The target was a HIRAN domain-containing protein from Sphingomonas, with this sequence: MGCNDFSLPAVGEVYDNEDGTSRQDELRLLVPGDVLALVREPDNPHDRMAVAIFTARGVRVGYLRRDRAVWVGSKIDRGYPINVIVERVKGAHLQGAKLGLVMRVNMDGEEPELDEQPVRRAAA

The starting design was a 74-residue minibinder: QEESEEEIRLRRRIKSLKNLLKIGLKYLRKLEKSGSHSKTSVRPFQFMYRNLKKKVKRVKRELEELRRERERRQ

A model of the two together, with the target as the first chain:
């Protein structure tokens, strides 16, 4: 039986939240395996299809790219059991670099698994 | 006596999932209070809340089983 986990990068990690909290500071606290939530923001004045990414501390750290937000958002709207964890924080090994987030996602109710290398999925 | 790495991981996951439940509930109440909510705007948060509750219950059960096994083995 195949595993349907996939990697998904965030966008918007370089900007601060409207309440002044720093997305970059929150990313520095994340480690692989930390639980994340994908949250629709239908009242977002810039994009009604926006899907925000929240940490367990309640801090937004970014958004899904628009094309992914439409697709993932439809799965959220249909009640799919989506599980998301941190795969890695890009730039964490470089002093002064802007940090990025890569998530590991499963939409079938299974826990996502972290791999040590890129995974080529077998056809189900 | 000591918690296993898996018990620690499950305990942390429960805490994180409970915090995410609070975030989801806060968002739902914010949407309801704004007066601009519709069934299509509220439903995703209702689904998220239900799925997270089911997950917390399942992970709590797994943790409890691991704790009972550890107590039996000392």
């Amino acid at each position: 039986m195949g595993c349907n986990d996939f990697s998904l990068p965030a966008v918007g990690e370089v900007y601060d939240n409207e309440d002044g909290t720093s997305r970059q500071d929150e990313l520095r606290l994340l480690v692989p395996g930390d639980v994340l939530a994908l949250v629709r923001e239908p009242d977002n004045p810039h994009d009604r299809m926006a899907v925000a990414i929240f940490t367990a501390r309640g801090v937004r750290v970014g958004y899904l790219r628009r094309d992914r937000a439409v697709w993932v958002g439809s799965k959220i709207d249909r009640g799919y059991p989506i599980n998301v964890i941190v795969e890695r924080v890009k730039g964490a090994h470089l002093q002064g670099a802007k940090l990025g987030l890569v998530m590991r996602v499963n939409m079938d109710g299974e826990e996502p698994e972290l791999d040590e290398q890129p995974v080529r999925r077998a056809a189900a | 006596q000591e918690e296993s790495e898996e018990e620690i991981r499950l305990r942390r996951r429960i805490k994180s999932l409970k915090n995410l439940l609070k975030i989801g509930l806060k968002y739902l109440r914010k949407l309801e209070k704004s007066g601009s909510h519709s069934k299509t705007s509220v439903r995703p948060f209702q689904f998220m809340y239900r799925n997270l509750k089911k997950k917390v219950k399942r992970v709590k059960r797994e943790l409890e089983e691991l704790r009972r096994e550890r107590e039996r083995r000392q």

Let's begin with the site, a stretch of strands, loops and a little helix. The binder's first helix lay across target V35, A37, V39, A56 and G58, a largely nonpolar patch. Its second helix reached target V39, R40, D77 and G79, and binder R13 formed a salt bridge with target E111. Every structure and outcome here was computed, with no experiment behind it.

## Step 1: I23V

The I23V mutant was predicted to bind the target more avidly than the starting design. In the first helix, isoleucine had rested against target G58, whereas the shorter valine met target F54, perhaps a better hydrophobic fit. Binder N51 also gained contact with target P81. This became the current lead.

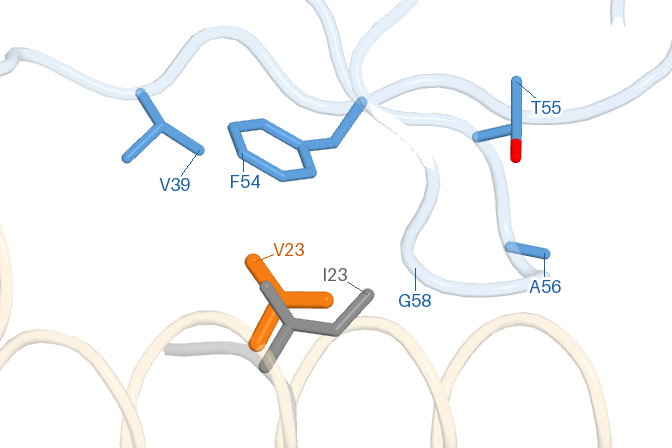
I23V, with the old side chain in gray, the new one in orange, and target V39, F54, T55, A56 and G58 in blue. Only one of the repeated predictions is pictured each time, with dashes for its possible hydrogen bonds; the discussion ignores those that don't recur across predictions.

## Step 2: I8L+K55Q

Predicted affinity following I8L+K55Q turned out much higher, and both changes were kept. Position 8 made no lasting target contact either way. In the second helix, glutamine gave up lysine's salt bridge to target E111, stayed against target N83, and hydrogen-bonded to the backbone of target G109. Binder N51 gained a hydrogen bond to target N83, and binder L17 met target V35. The contacts pointed to K55Q, though it was never tested alone.

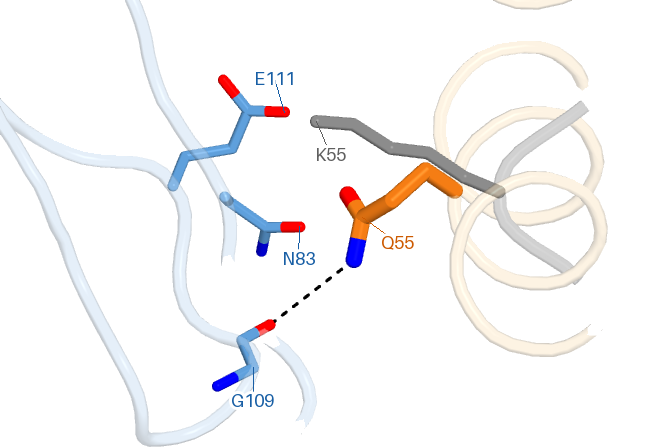
K55Q beside target N83, G109 and E111.

## Step 3: S16A+L20I+P44D+F47L

Introducing S16A+L20I+P44D+F47L sharply lowered the predicted affinity, and the binder could no longer be placed reliably. Binder L20 had covered target V35, L36, A37 and A56, while F47 had lain along target D77 to G79. Reshaping both, with a new acid near target D77, may have been too much, but the effects could not be separated.

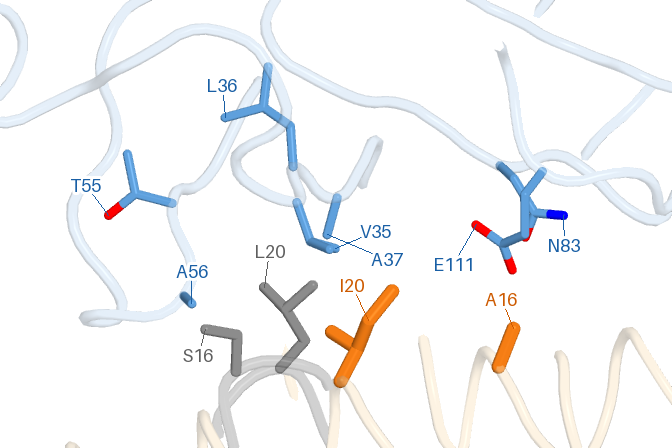
L20I and S16A near target V35, L36, A37 and A56.

## Step 4: N19H+R58N

Under N19H+R58N, the modelled interface became far weaker, with no dependable binding arrangement. Binder N19 had sat against target A56, and R58 had paired with target E111. A bulkier ring at the first position or the lost charge at the second could have been responsible.

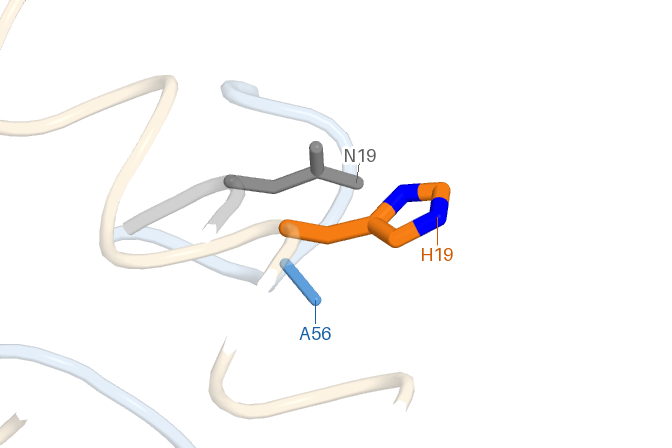
N19H beside target A56.

## Step 5: R13G

The R13G mutant was expected to bind far less avidly than the current lead. This first-helix arginine had hydrogen-bonded to the backbone of target G33, leaned on target V35 and formed the salt bridge to target E111. Glycine kept none of that, suggesting that the long stem and charged tip served as an anchor.

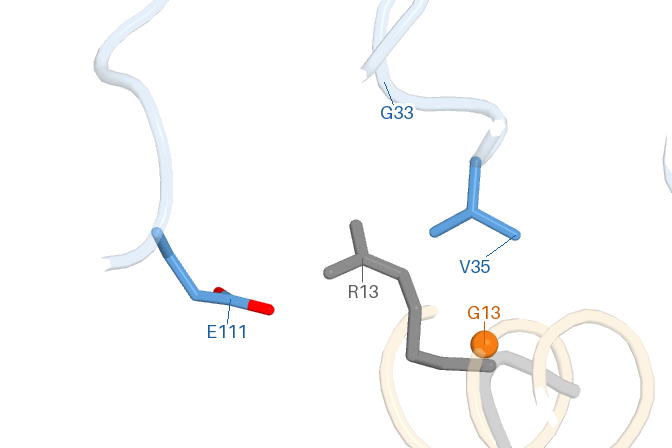
R13G with target G33, V35 and E111.

## Step 6: L20P+L31Y+F47K+M48G

Computed affinity following L20P+L31Y+F47K+M48G came out much lower, and no credible complex emerged. Proline tends to break helices, and here it replaced the leucine on the target's nonpolar patch. That made it a natural suspect, although the aromatic ring at 47 also went, and the changes at 31 and 48 could have contributed.

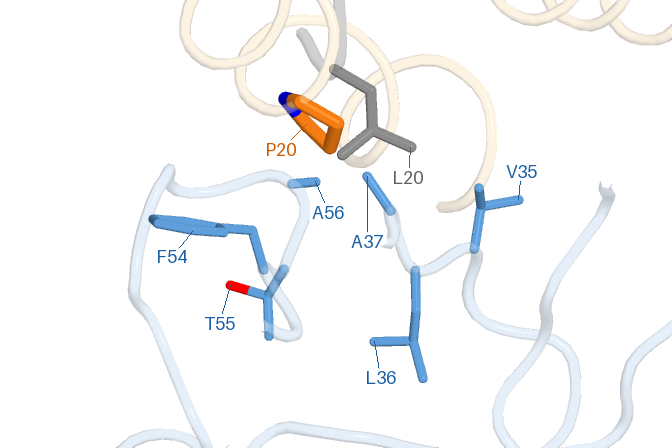
L20P among target V35, L36, A37, F54, T55 and A56.

## Step 7: R13N+S16G+L20H+P44A

Introducing R13N+S16G+L20H+P44A greatly reduced the predicted affinity and left the binder's placement uncertain. Losing R13 had already proved costly alone. Here a polar histidine also replaced the leucine facing target V35 and A37, plausibly adding to the damage.

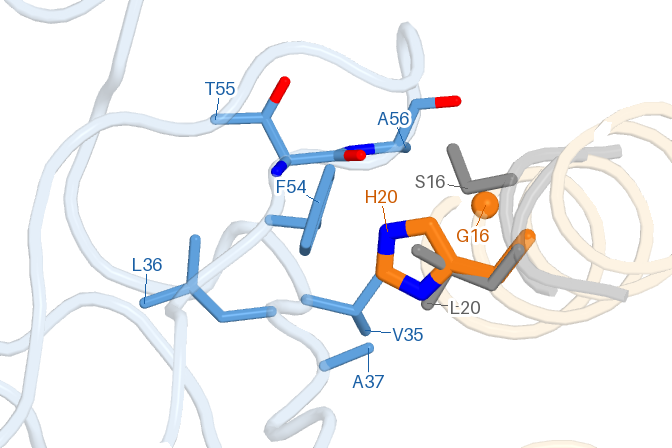
L20H and S16G near target V35, A37 and A56.

## Step 8: N19R

Under N19R, the predicted interface became much weaker. Arginine still touched target A56, but brought its positive charge close to target R57, so repulsion was a likely cause. Further along the first helix, Y27 lost its hydrogen bond to target D43.

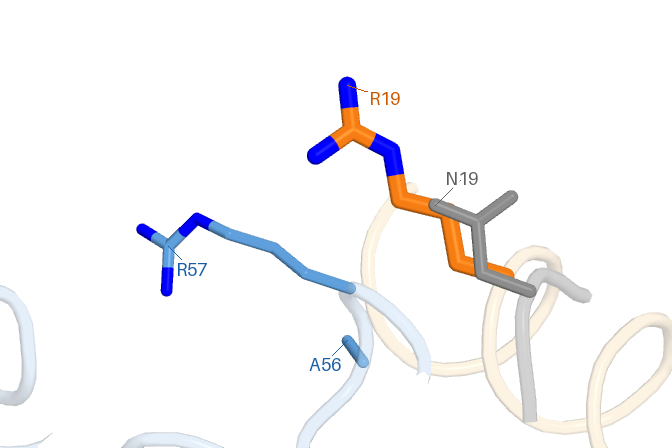
N19R beside target A56 and R57.

## Step 9: L31H

The L31H mutant was predicted to bind about as well as the current lead, and was not kept. Leucine, late in the first helix, had pressed against target D43, while histidine only grazed target P42 and D43. Other shifts may have balanced out: binder Y27, for example, lost its hydrogen bond to target D43 but gained contact with target F54.

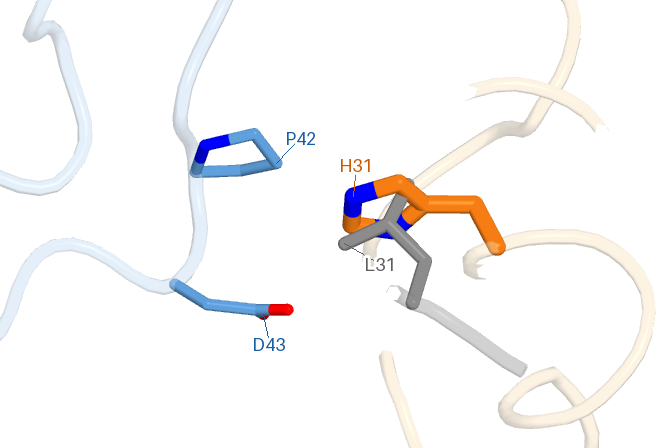
L31H beside target P42 and D43.

## Step 10: R13S+F47Y+N51W+R58K

Modelled affinity following R13S+F47Y+N51W+R58K turned out far lower, without a trustworthy pose. In the second helix, N51 had hydrogen-bonded to target N83 and the backbone of target I82. Bulky tryptophan probably could not stand in for that small amide, but the R13 anchor disappeared too, so the cause remained open.

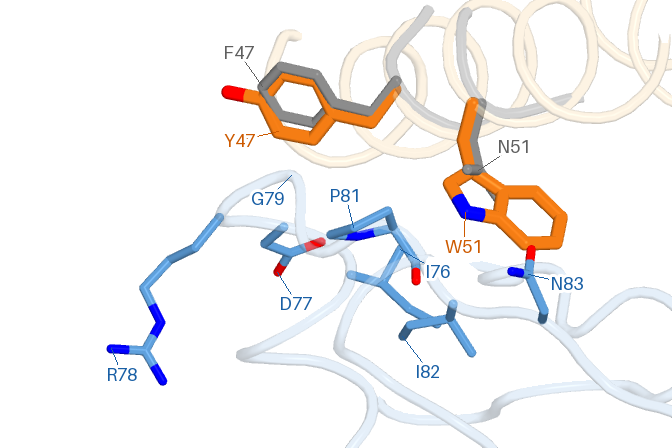
N51W and F47Y, laid onto the earlier design's pose, near target D77, G79, P81, I82 and N83.

## Step 11: N19W

Introducing N19W cut the predicted affinity steeply. Tryptophan gave up the contact with target A56 and merely brushed target R57. The binder shifted, and its R13, L20 and V23 lost their packing against target V35, A37 and F54, respectively. Position 19 seemed to accommodate large side chains poorly.

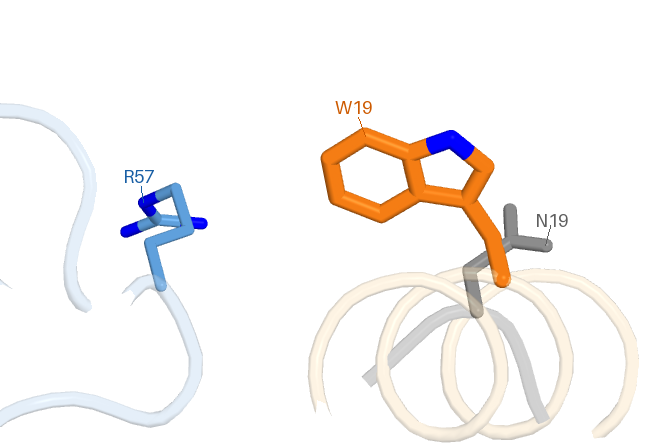
N19W near target R57, with the old binder laid onto the new pose.

## Step 12: F47N+Q55A

Under F47N+Q55A, the computed interface became far weaker. Asparagine traded the ring's broad contact for hydrogen bonds to the backbone of target I76 and D77. Alanine scarcely reached target N83, and binder N51 lost its hydrogen bond there. The new bonds apparently could not repay the combined losses.

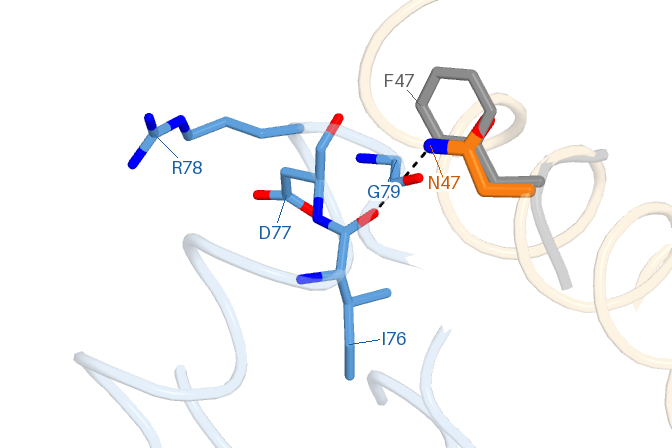
F47N with target I76, D77, R78 and G79.

## Step 13: S41D

The S41D mutant was expected to bind much as the current lead did, and was set aside. Early in the second helix, aspartate retained serine's contact with target P42 and added a salt bridge to target R48. That bought no clear gain, perhaps because water competes well for charged groups.

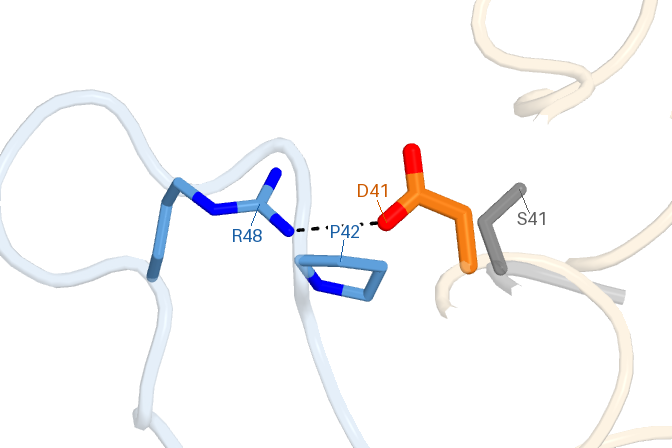
S41D beside target P42 and R48.

## Step 14: L17H

Predicted affinity following L17H was essentially unchanged, so leucine stayed. Both side chains reached from the first helix to target V35, and binder N19 gained a hydrogen bond to the backbone of target A56. Position 17 appeared to tolerate some polarity.

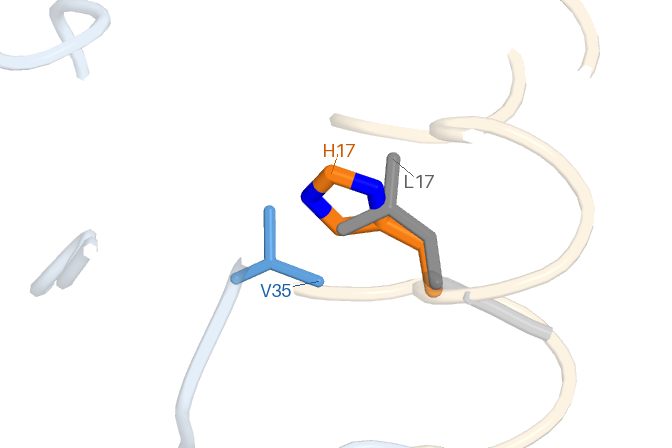
L17H beside target V35.

## Step 15: L31Y

Introducing L31Y raised the predicted affinity and gave us a new current lead. Where leucine had met only target D43, tyrosine lay against target P42 as well and hydrogen-bonded to D43. Binder Y27 lost its own bond to that aspartate, but binder K30 gained a salt bridge to it and no longer sat near positively charged target R60. A ring carrying a hydroxyl seemed to suit this loop, a benefit hidden among the other changes of step 6.

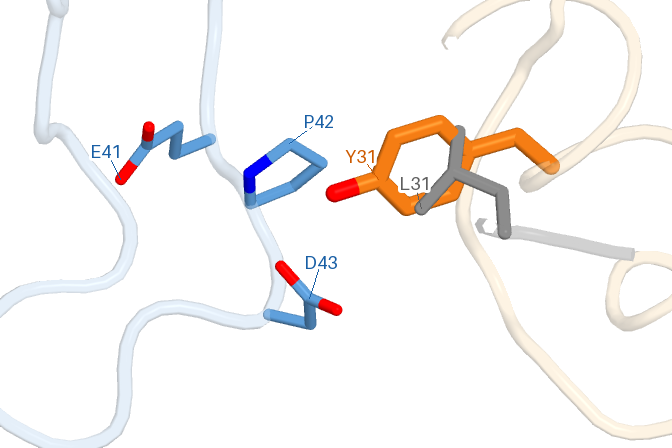
L31Y with target E41, P42 and D43.

## Step 16: P44S

Under P44S, the modelled interface became much weaker. Proline had rested on target D77, whereas serine only skimmed target R40, I76 and D77. Even distant binder R13 lost its contacts with target G33 and V35. Proline's rigid ring may have helped set how the second helix, and so the whole binder, sat.

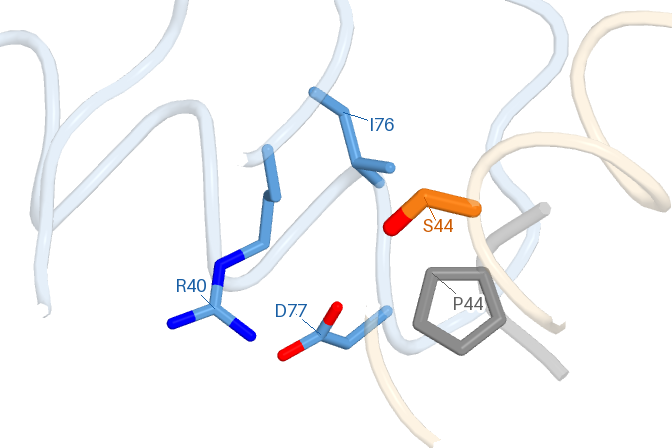
P44S near target R40, I76 and D77.

## Step 17: S38N+P44S

The S38N+P44S mutant was predicted to bind far less avidly than the current lead. Position 38, in the binder's loop, went from no stable contact to a faint one with target P42. This time S44 hydrogen-bonded to target D77, but neighbouring binder F45 came away from target R40 and P42. Again, serine seemed unable to replace proline's shape.

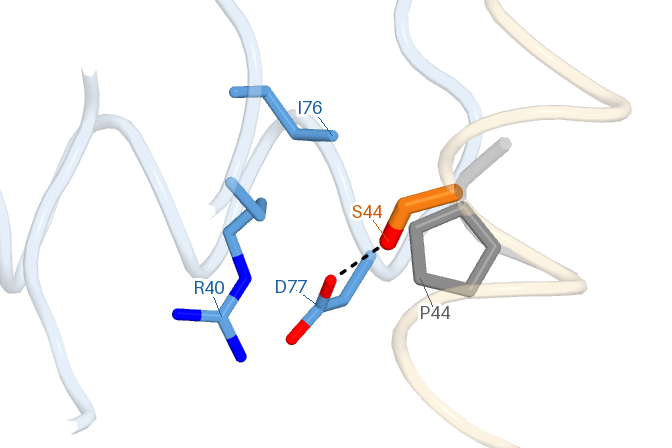
P44S in the double mutant, with target R40, I76 and D77.

## Step 18: S16G+Y31A+T40E+R58Q

Computed affinity following S16G+Y31A+T40E+R58Q turned out lower. Alanine lost tyrosine's hold on target P42 and D43, and the salt bridges from binder K30 to target D43 and binder R58 to target E111 both went. Positions 16 and 40 made only marginal contact either way, so those losses were the likelier explanation.

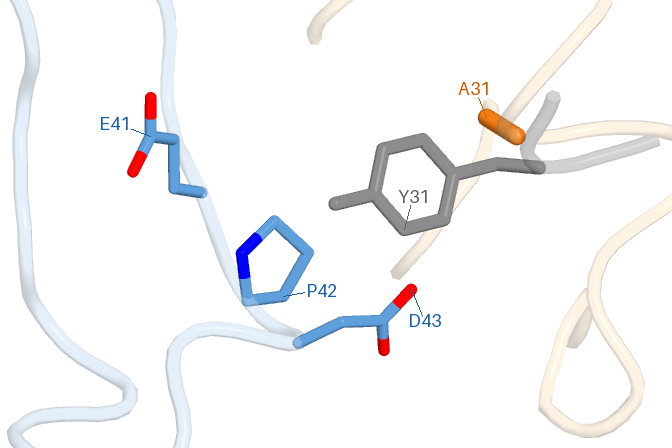
Y31A with target E41, P42 and D43.

## Step 19: N19G+T40E+F45H+M48T

Introducing N19G+T40E+F45H+M48T raised the predicted affinity, and all four changes were kept. In the second helix, histidine preserved phenylalanine's contacts with target R40 and P42 and added a hydrogen bond to the backbone of R40. Glycine gave up the bond to target A56, while adjacent binder L20 gained contact with target T55. Binder E40 made no lasting contact, and T48 left target V39. The histidine bond and a snugger L20 may have outweighed the losses, but no single change could be credited.

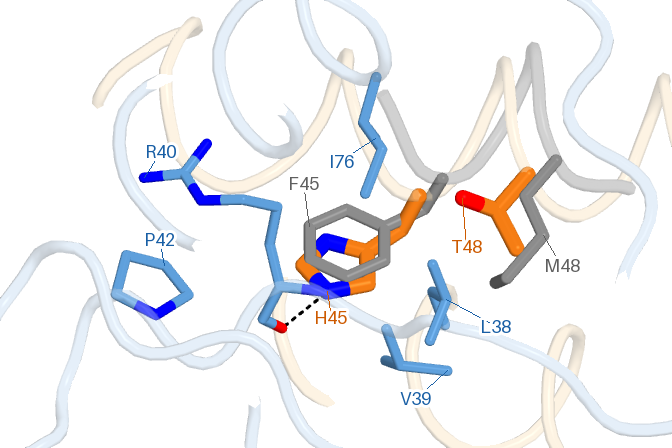
F45H and M48T near target L38, V39, R40, P42 and I76.

## What the target wanted

Step 19 gave the best design overall, predicted to bind far better than the start. It carried I8L+N19G+I23V+L31Y+T40E+F45H+M48T+K55Q: QEESEEELRLRRRIKSLKGLLKVGLKYLRKYEKSGSHSKESVRPHQFTYRNLKKQVKRVKRELEELRRERERRQ

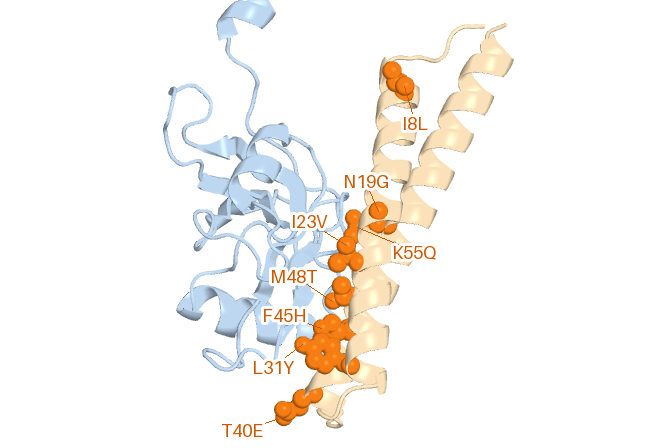
The final complex, with the target in pale blue, the binder in pale orange, and side chains that differ from the start as orange spheres.

So what can we take away? On the first helix, the predictions favored arginine at 13, reaching target G33, V35 and E111, and aliphatic side chains on the nonpolar patch: leucine at 20, although it was never changed alone, and valine at 23 against target F54. Binder Y27, K30 and Y31 met the acidic loop around target E41 and D43 with rings, hydrogen bonds and positive charge.

On the second helix, they favored proline at 44. With less certainty, since these positions changed only in groups, they also favored a hydrogen-bonding ring at 45 against target R40, phenylalanine at 47 along target D77 to G79, and neutral amides at 51 and 55 facing target N83.

They argued against removing R13, replacing P44 with serine, or putting bulk or positive charge at 19, near target R57. An added hydrogen bond or salt bridge was no guarantee of better predicted binding, especially when existing packing was lost along the way.